# Varying a nanobody against a YdhG-like protein

Our target is a bacterial YdhG-like domain-containing protein.

Target sequence: MTDKKRAATIDEYISNFPADIQVILEKVRQRIHKAAPEATETISYTIPAFDLNGKHVVFFAGWKRHISLYPLPAGDEAFQQAIAHYKRAKGSIQFPLDQPIPYDLVEQIVTLLIKETASPRI

Starting nanobody, numbered sequentially: EVQLVESGGGVVQPGGSLRLSCAASGFTFSSYDMYWYRQAAGIERELIAAIDRGGKRGYVDSVKGRFTISRDNSENTMYLQMNSLRAEDTGLYYCARHSGRGSGIGSLEFRIWGQGTLVTVSS

Predicted starting complex, target first:
Amino acid sequence: MTDKKRAATIDEYISNFPADIQVILEKVRQRIHKAAPEATETISYTIPAFDLNGKHVVFFAGWKRHISLYPLPAGDEAFQQAIAHYKRAKGSIQFPLDQPIPYDLVEQIVTLLIKETASPRI
Amino acid sequence: EVQLVESGGGVVQPGGSLRLSCAASGFTFSSYDMYWYRQAAGIERELIAAIDRGGKRGYVDSVKGRFTISRDNSENTMYLQMNSLRAEDTGLYYCARHSGRGSGIGSLEFRIWGQGTLVTVSS
């Protein structure tokens, strides 16, 4: 029986993965911090989350064969074309682990999420 | 008390090799994943290699094929074999174990660190 303890920190969360995946998740974490230098880390709904101004701005998660970011920003037409070939599920975007992770796109997604979250939502 | 002590740093010419060691004490070494970070002057520490408790290894692209991480659980020691060294590899090298503590600013605040060992690659 595999007992997976609920992680209390992003460090603990990442440590539940094999080392090759840990390096990938850590780099995703660093790119989120680069785009959101004042964001704080937390665990919400059992996965990593980043908070800015009292709100969850972005989540990331590792899965068996991919990683995901949630939520997906609207962005512009160029952004929508850049993500068109990636799989989506329930408002998240998926990046396969057997392909290079597009870290610049991760950074772009977070930048868009900050911009779209800072705008009033009516 | 958890302690990590790095050693094996030094001055080496480009193309040379060094082997770093990280001696661990104060915890069950075999139960923890272990990490090497490096810090060049004026830059944040960056993760370069990881080895989990099952012995699986991970590397950032800039060191793949040149660096090999390993561990000896019977000696409570982790190693970094560095081959084909380049000037950009110059920096302070740290071993790390994660702390398991909660939220904070920046991922580096959640690591338990050694003191570092200096590697200088120059002609």

Every structure and effect we discuss comes from computational prediction, not measurement.

## 1. Ser107Lys

Provided Ser107Lys is present, the binder's hold is predicted to tighten. In CDR3, serine hydrogen-bonds to target Glu26 and rests against Arg29, whereas lysine finds no lasting partner. Binder Val60 does newly meet target Val23, but the local contacts don't explain the gain. This variant becomes our reference, the design to beat.

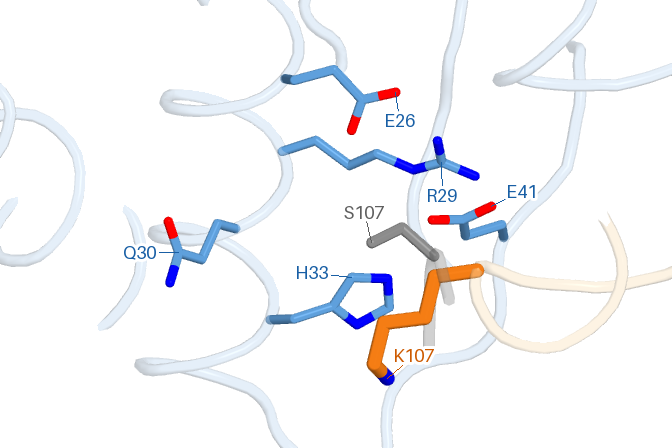
Ser107Lys near target Glu26, Arg29 and Glu41, with the old side chain gray, the new orange and target residues blue. Only one of the repeated predictions is pictured each time, with dashes for its possible hydrogen bonds; some don't hold up in repeat predictions, and the text doesn't count them.

## 2. Asp33His

If Asp33His is made, we expect far poorer binding. This CDR1 aspartate hydrogen-bonds to target Gln22; with histidine, the binder cannot be placed reliably. Perhaps the ring is too bulky here. We keep aspartate.

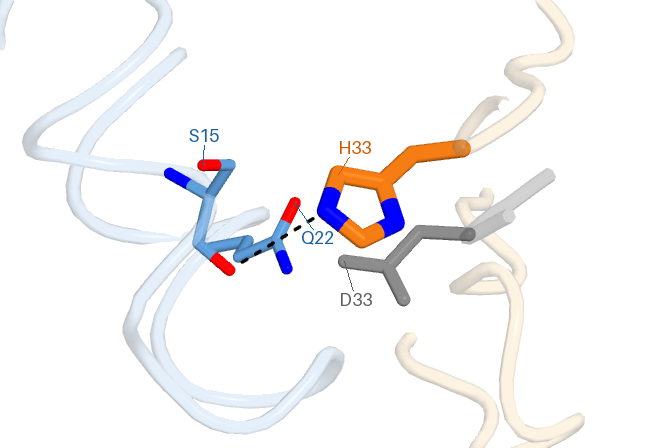
Asp33His beside target Ser15 and Gln22.

## 3. Arg53Gln/Gly58Tyr

Against the reference, Arg53Gln/Gly58Tyr loses heavily on predicted binding. In CDR2, Arg53 grazes target Ser15, while Gly58 skims target Ala19, Asp20 and Val23. The variant has no dependable pose. Tyrosine may need room that glycine never did, but we cannot separate the replacements, and neither stays.

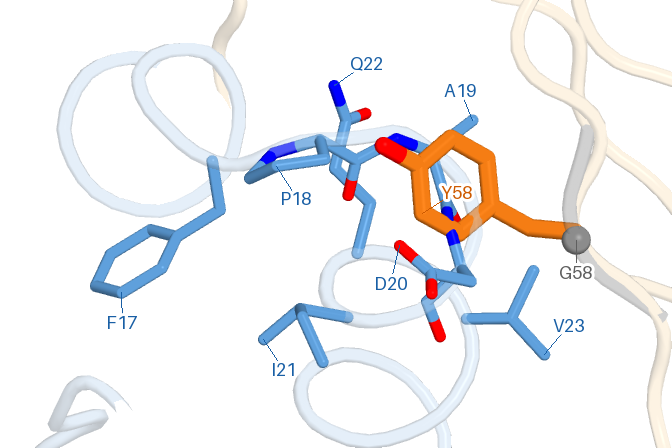
Gly58Tyr, overlaid on the reference pose, near target Ala19, Asp20 and Val23.

## 4. His98Val/Gly104Asp

For His98Val/Gly104Asp, the computed effect on binding is strongly unfavorable. Neither CDR3 position has a stable contact in the reference, and valine adds none. Asp104 forms a salt bridge with target Lys5, binder Tyr35 packs against target Gln22, and the pose shifts. Those gains don't explain the loss, so be wary of judging a design by a new salt bridge. The reference stands.

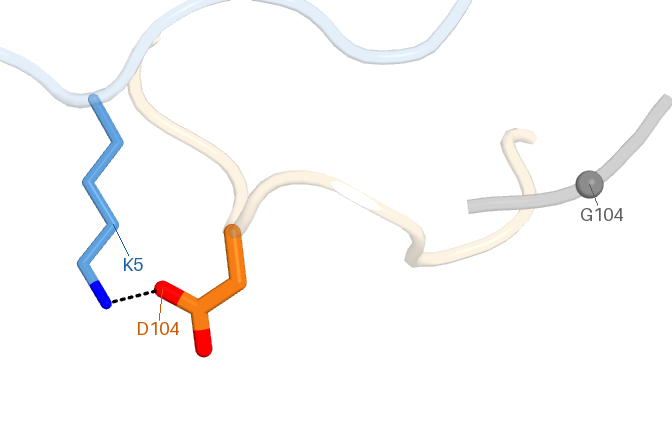
Gly104Asp and target Lys5, with the earlier binder overlaid on the new pose.

## 5. Asp52Ser/Gly106Lys

Relative to the reference, Asp52Ser/Gly106Lys greatly weakens the modelled association. Asp52 in CDR2 lies against target Ala19 and hydrogen-bonds to its backbone, while binder Gly106 has no regular partner. No trustworthy pose emerges for the variant. Serine may be too short to keep that bond, though lysine could also contribute. We drop both.

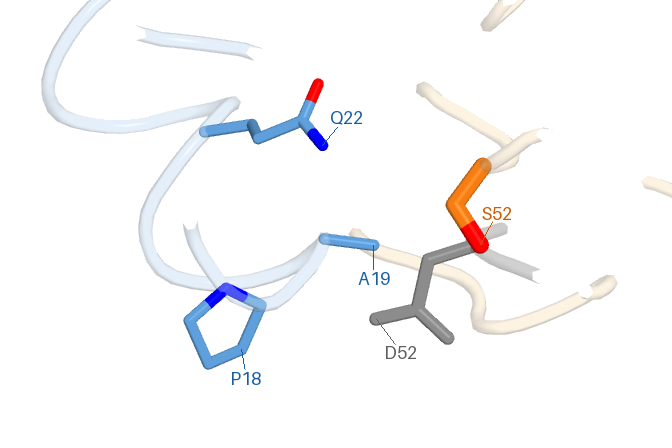
Asp52Ser near target Pro18, Ala19 and Gln22.

## 6. Asp33Ser/His98Arg

With Asp33Ser/His98Arg present, the predicted hold tightens. Small, polar Ser33 preserves the hydrogen bond to target Gln22. Where His98 had no steady partner, arginine packs against target Asp11, forms salt bridges with Asp11 and Glu26, and hydrogen-bonds to Gln22. Its reach and positive charge plausibly suit this acidic patch, despite the target's nearby Arg29. The gain belongs to the pair, and both enter the reference.

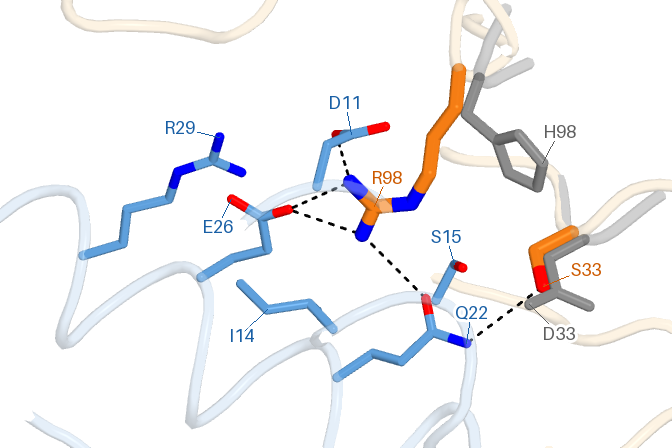
His98Arg and Asp33Ser among target Asp11, Gln22, Glu26 and Arg29.

## 7. Arg111Gly

If Arg111Gly is made, binding is expected to be comparable. Glycine gives up this CDR3 arginine's salt bridges to target Asp11 and Glu26, and the pose moves. Why no penalty? Relief of repulsion from target Arg29 might compensate, or binder Arg98 might already satisfy those acids. We retain Arg111.

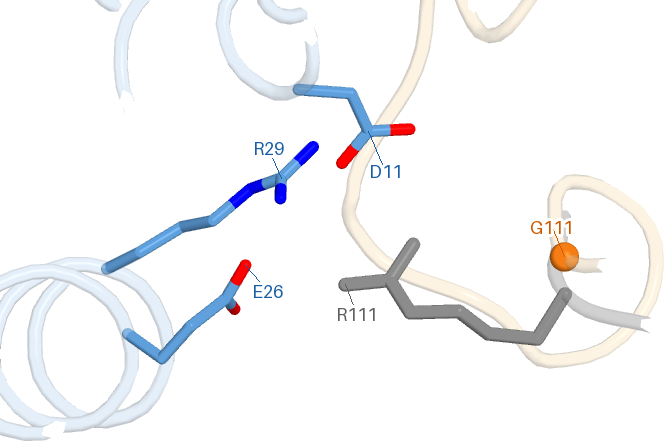
Arg111Gly facing target Asp11, Glu26 and Arg29.

## 8. Lys56Tyr/Arg111Asn

Against the reference, Lys56Tyr/Arg111Asn falls far behind in predicted binding. Lys56 in CDR2 lies along target Pro18 and Asp20, pairing with the latter's charge; tyrosine only brushes Pro18 and Ala19. Binder Asn111 loses arginine's salt bridges, and the pose shifts. Since the previous round tolerates losing Arg111, we might suspect position 56, but asparagine is not glycine, and the losses may compound. Neither is kept.

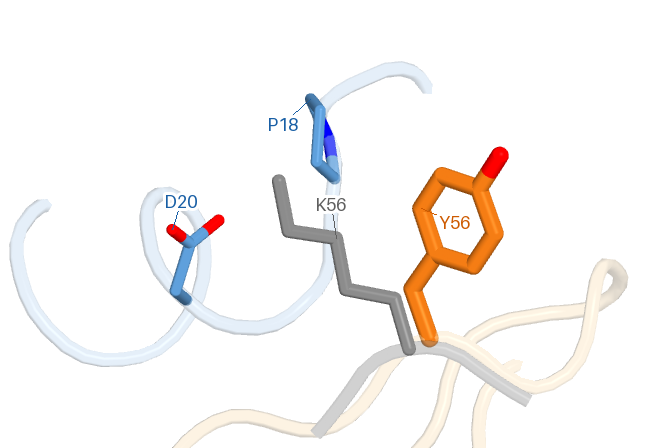
Lys56Tyr beside target Pro18 and Asp20.

## 9. Asp52Gly/Lys107Ser

The predicted effect of Asp52Gly/Lys107Ser on binding is very unfavorable. Glycine loses the hydrogen bond to target Ala19's backbone. Position 107 trades a faint touch on target Glu41 for packing against Arg29, and binder Gly106 gains a backbone hydrogen bond to target His33. Both replacements could hurt: one removes a likely anchor, and the other undoes round 1. The reference is unchanged.

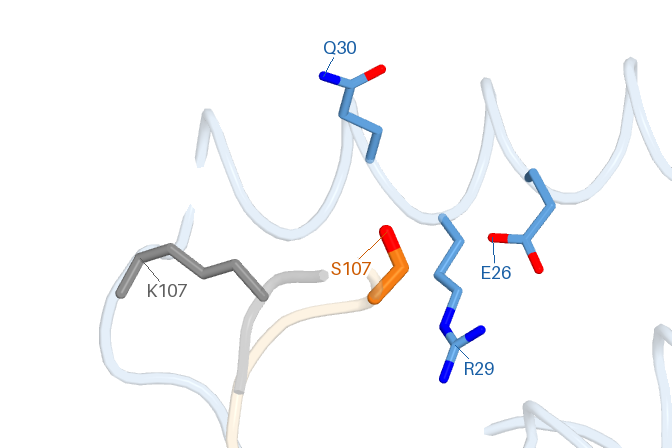
Lys107Ser near target Glu26, Arg29 and Gln30, with the earlier binder overlaid on the new pose.

## 10. Gly106Leu/Glu109Gln

Relative to the reference, Gly106Leu/Glu109Gln leaves the modelled association about the same. In CDR3, Gly106 hardly reaches target Glu41, and Glu109 sits against the similarly charged target Asp11. Neither new residue makes a persistent contact, so lost packing may offset reduced repulsion. We carry neither forward.

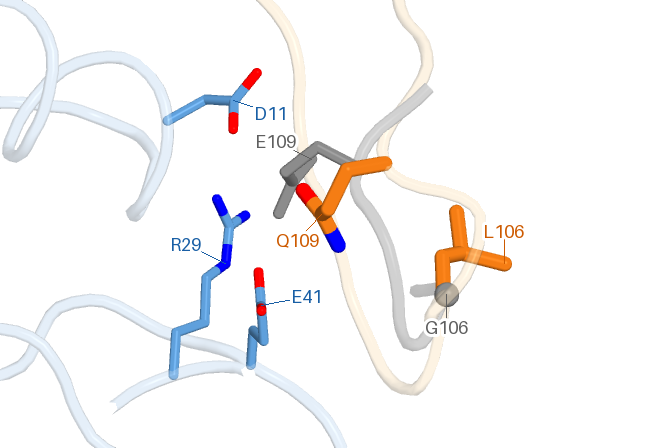
Glu109Gln and Gly106Leu with target Asp11, Arg29 and Glu41.

## 11. Arg98His/Gly102Tyr

With Arg98His/Gly102Tyr in place, the hold is predicted to loosen. Histidine rests against target Asp11 and Ser15 but lacks arginine's salt bridges and its hydrogen bond to Gln22. Tyr102 in CDR3 merely skims target Ala8 and Thr9, and the pose shifts. A shorter, mostly neutral residue at 98 is a plausible cause, though not isolated. We keep the reference.

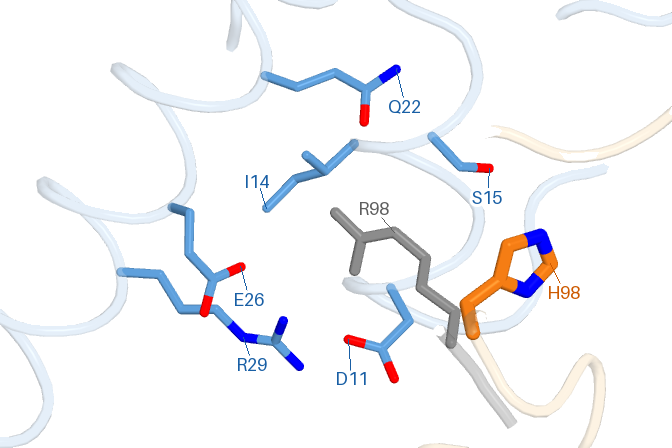
Arg98His among target Asp11, Ser15, Gln22 and Glu26.

## 12. Ile51Tyr/Lys107Pro

If Ile51Tyr/Lys107Pro is made, we expect better binding. Position 51 in CDR2 only grazes target Ala19, before and after. Lys107 scarcely meets target Glu41, but proline nestles against the target helix at Arg29, Gln30 and His33, and binder Phe110 gains packing against target Asp11. Proline's compact ring may fit that surface while stiffening CDR3, although tyrosine could help indirectly. Both join the reference.

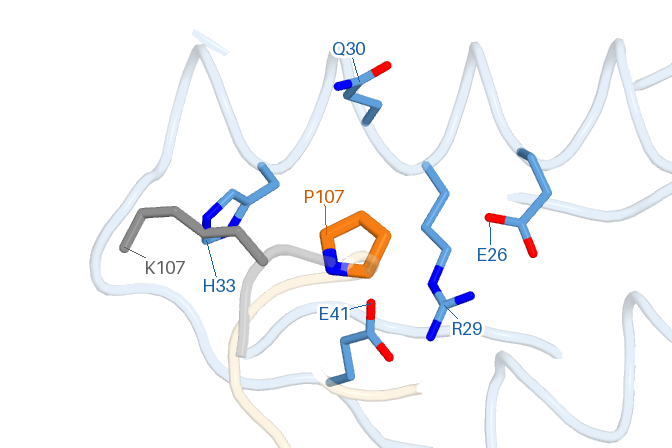
Lys107Pro near target Arg29, Gln30 and His33, with the earlier binder overlaid on the new pose.

## 13. Arg98His/Pro107Ser

Against the reference, Arg98His/Pro107Ser loses by a wide margin on computed binding. By now, Arg98 lies across target Asp11, Glu12 and Ser15, with a salt bridge to Asp11; histidine keeps only the packing against Asp11 and Ser15. Serine reduces proline's close fit to glancing contacts. Binder Phe110 leaves target Asp11 as binder Arg111 packs there. Weakening both CDR3 footholds probably explains the drop, and we keep Arg98 and Pro107.

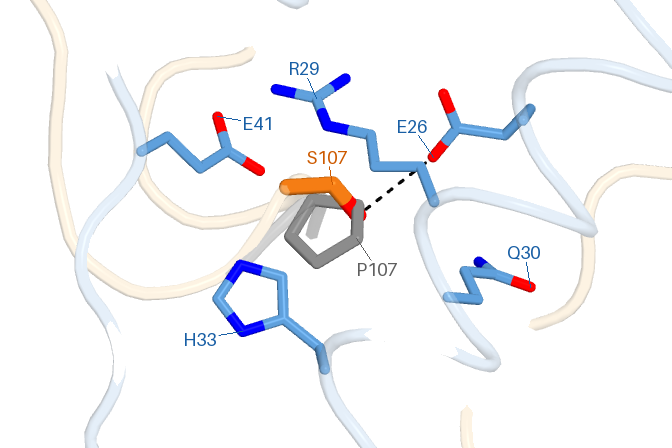
Pro107Ser beside target Arg29, Gln30, His33 and Glu41.

## 14. Phe110Arg/Arg111Lys

For Phe110Arg/Arg111Lys, the modelled effect on binding is unfavorable. Position 110 exchanges packing against target Asp11 for packing and a salt bridge with Glu41, but brings positive charge near target Arg29. Lys111 preserves arginine's charge interactions, and binder Tyr35 gains packing against target Gln22. However, binder Arg98 loses its bridge to target Asp11. The patch may be overcrowded with positive charge. The reference stays.

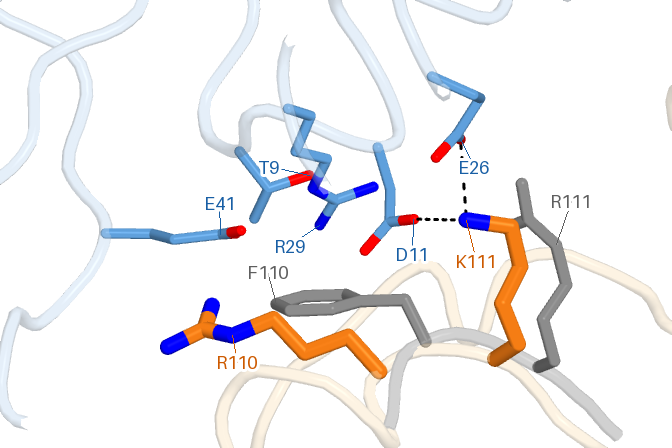
Arg111Lys and Phe110Arg near target Asp11, Glu26, Arg29 and Glu41.

## 15. Ala50Phe/Gly58Tyr

Relative to the reference, Ala50Phe/Gly58Tyr sharply weakens the predicted association. Both small CDR2 residues lightly touch target Ala19 and Val23. With aromatic rings there, the binder adopts a different pose: Phe50 brushes target Ala19 and Gln22, while Tyr58 meets target Ala19 and hydrogen-bonds to Ser15's backbone. As in round 3, bulk may obstruct the original fit. Neither is retained.

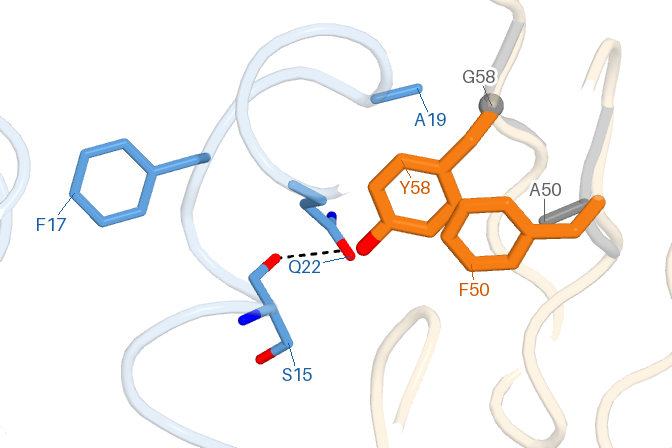
Gly58Tyr and Ala50Phe near target Ser15, Ala19 and Gln22, with the earlier binder overlaid on the new pose.

## What the predictions favor

Our best design comes from round 12. It carries Asp33Ser/Ile51Tyr/His98Arg/Ser107Pro, has a confidently modelled interface, and is predicted to bind far better than the start.

Final nanobody: EVQLVESGGGVVQPGGSLRLSCAASGFTFSSYSMYWYRQAAGIERELIAAYDRGGKRGYVDSVKGRFTISRDNSENTMYLQMNSLRAEDTGLYYCARRSGRGSGIGPLEFRIWGQGTLVTVSS

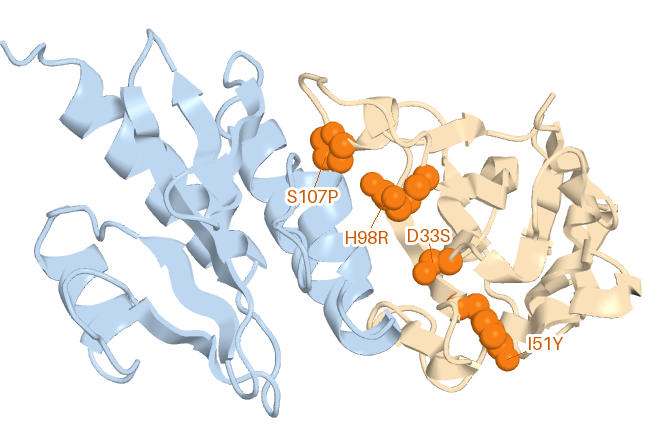
The whole final complex, target pale blue and binder pale orange, with side chains that differ from the start as orange spheres.

So what does this target want? In CDR3, the predictions favor a long, positive arginine at 98 reaching target Asp11, and a compact proline at 107 against target Arg29, Gln30 and His33, though each arrives alongside another replacement. Binder Phe110 adds packing, while Arg111's salt bridges appear dispensable where tested alone.

Elsewhere, they favor a small polar residue at 33, aspartate at 52 for target Ala19's backbone, and lysine at 56 beside target Pro18. Binder Tyr35 hydrogen-bonds to target Gln22, framework Arg45 makes a backbone hydrogen bond with target Gln30, and framework Leu47 covers target Val23 and Glu26, but these positions go untested.

As for what to avoid, the predictions argue against bulk at binder positions 33, 50 and 58, giving up Asp52, and further positive charge near target Arg29. Most of that evidence comes from paired replacements, so treat the role of any single position as an inference.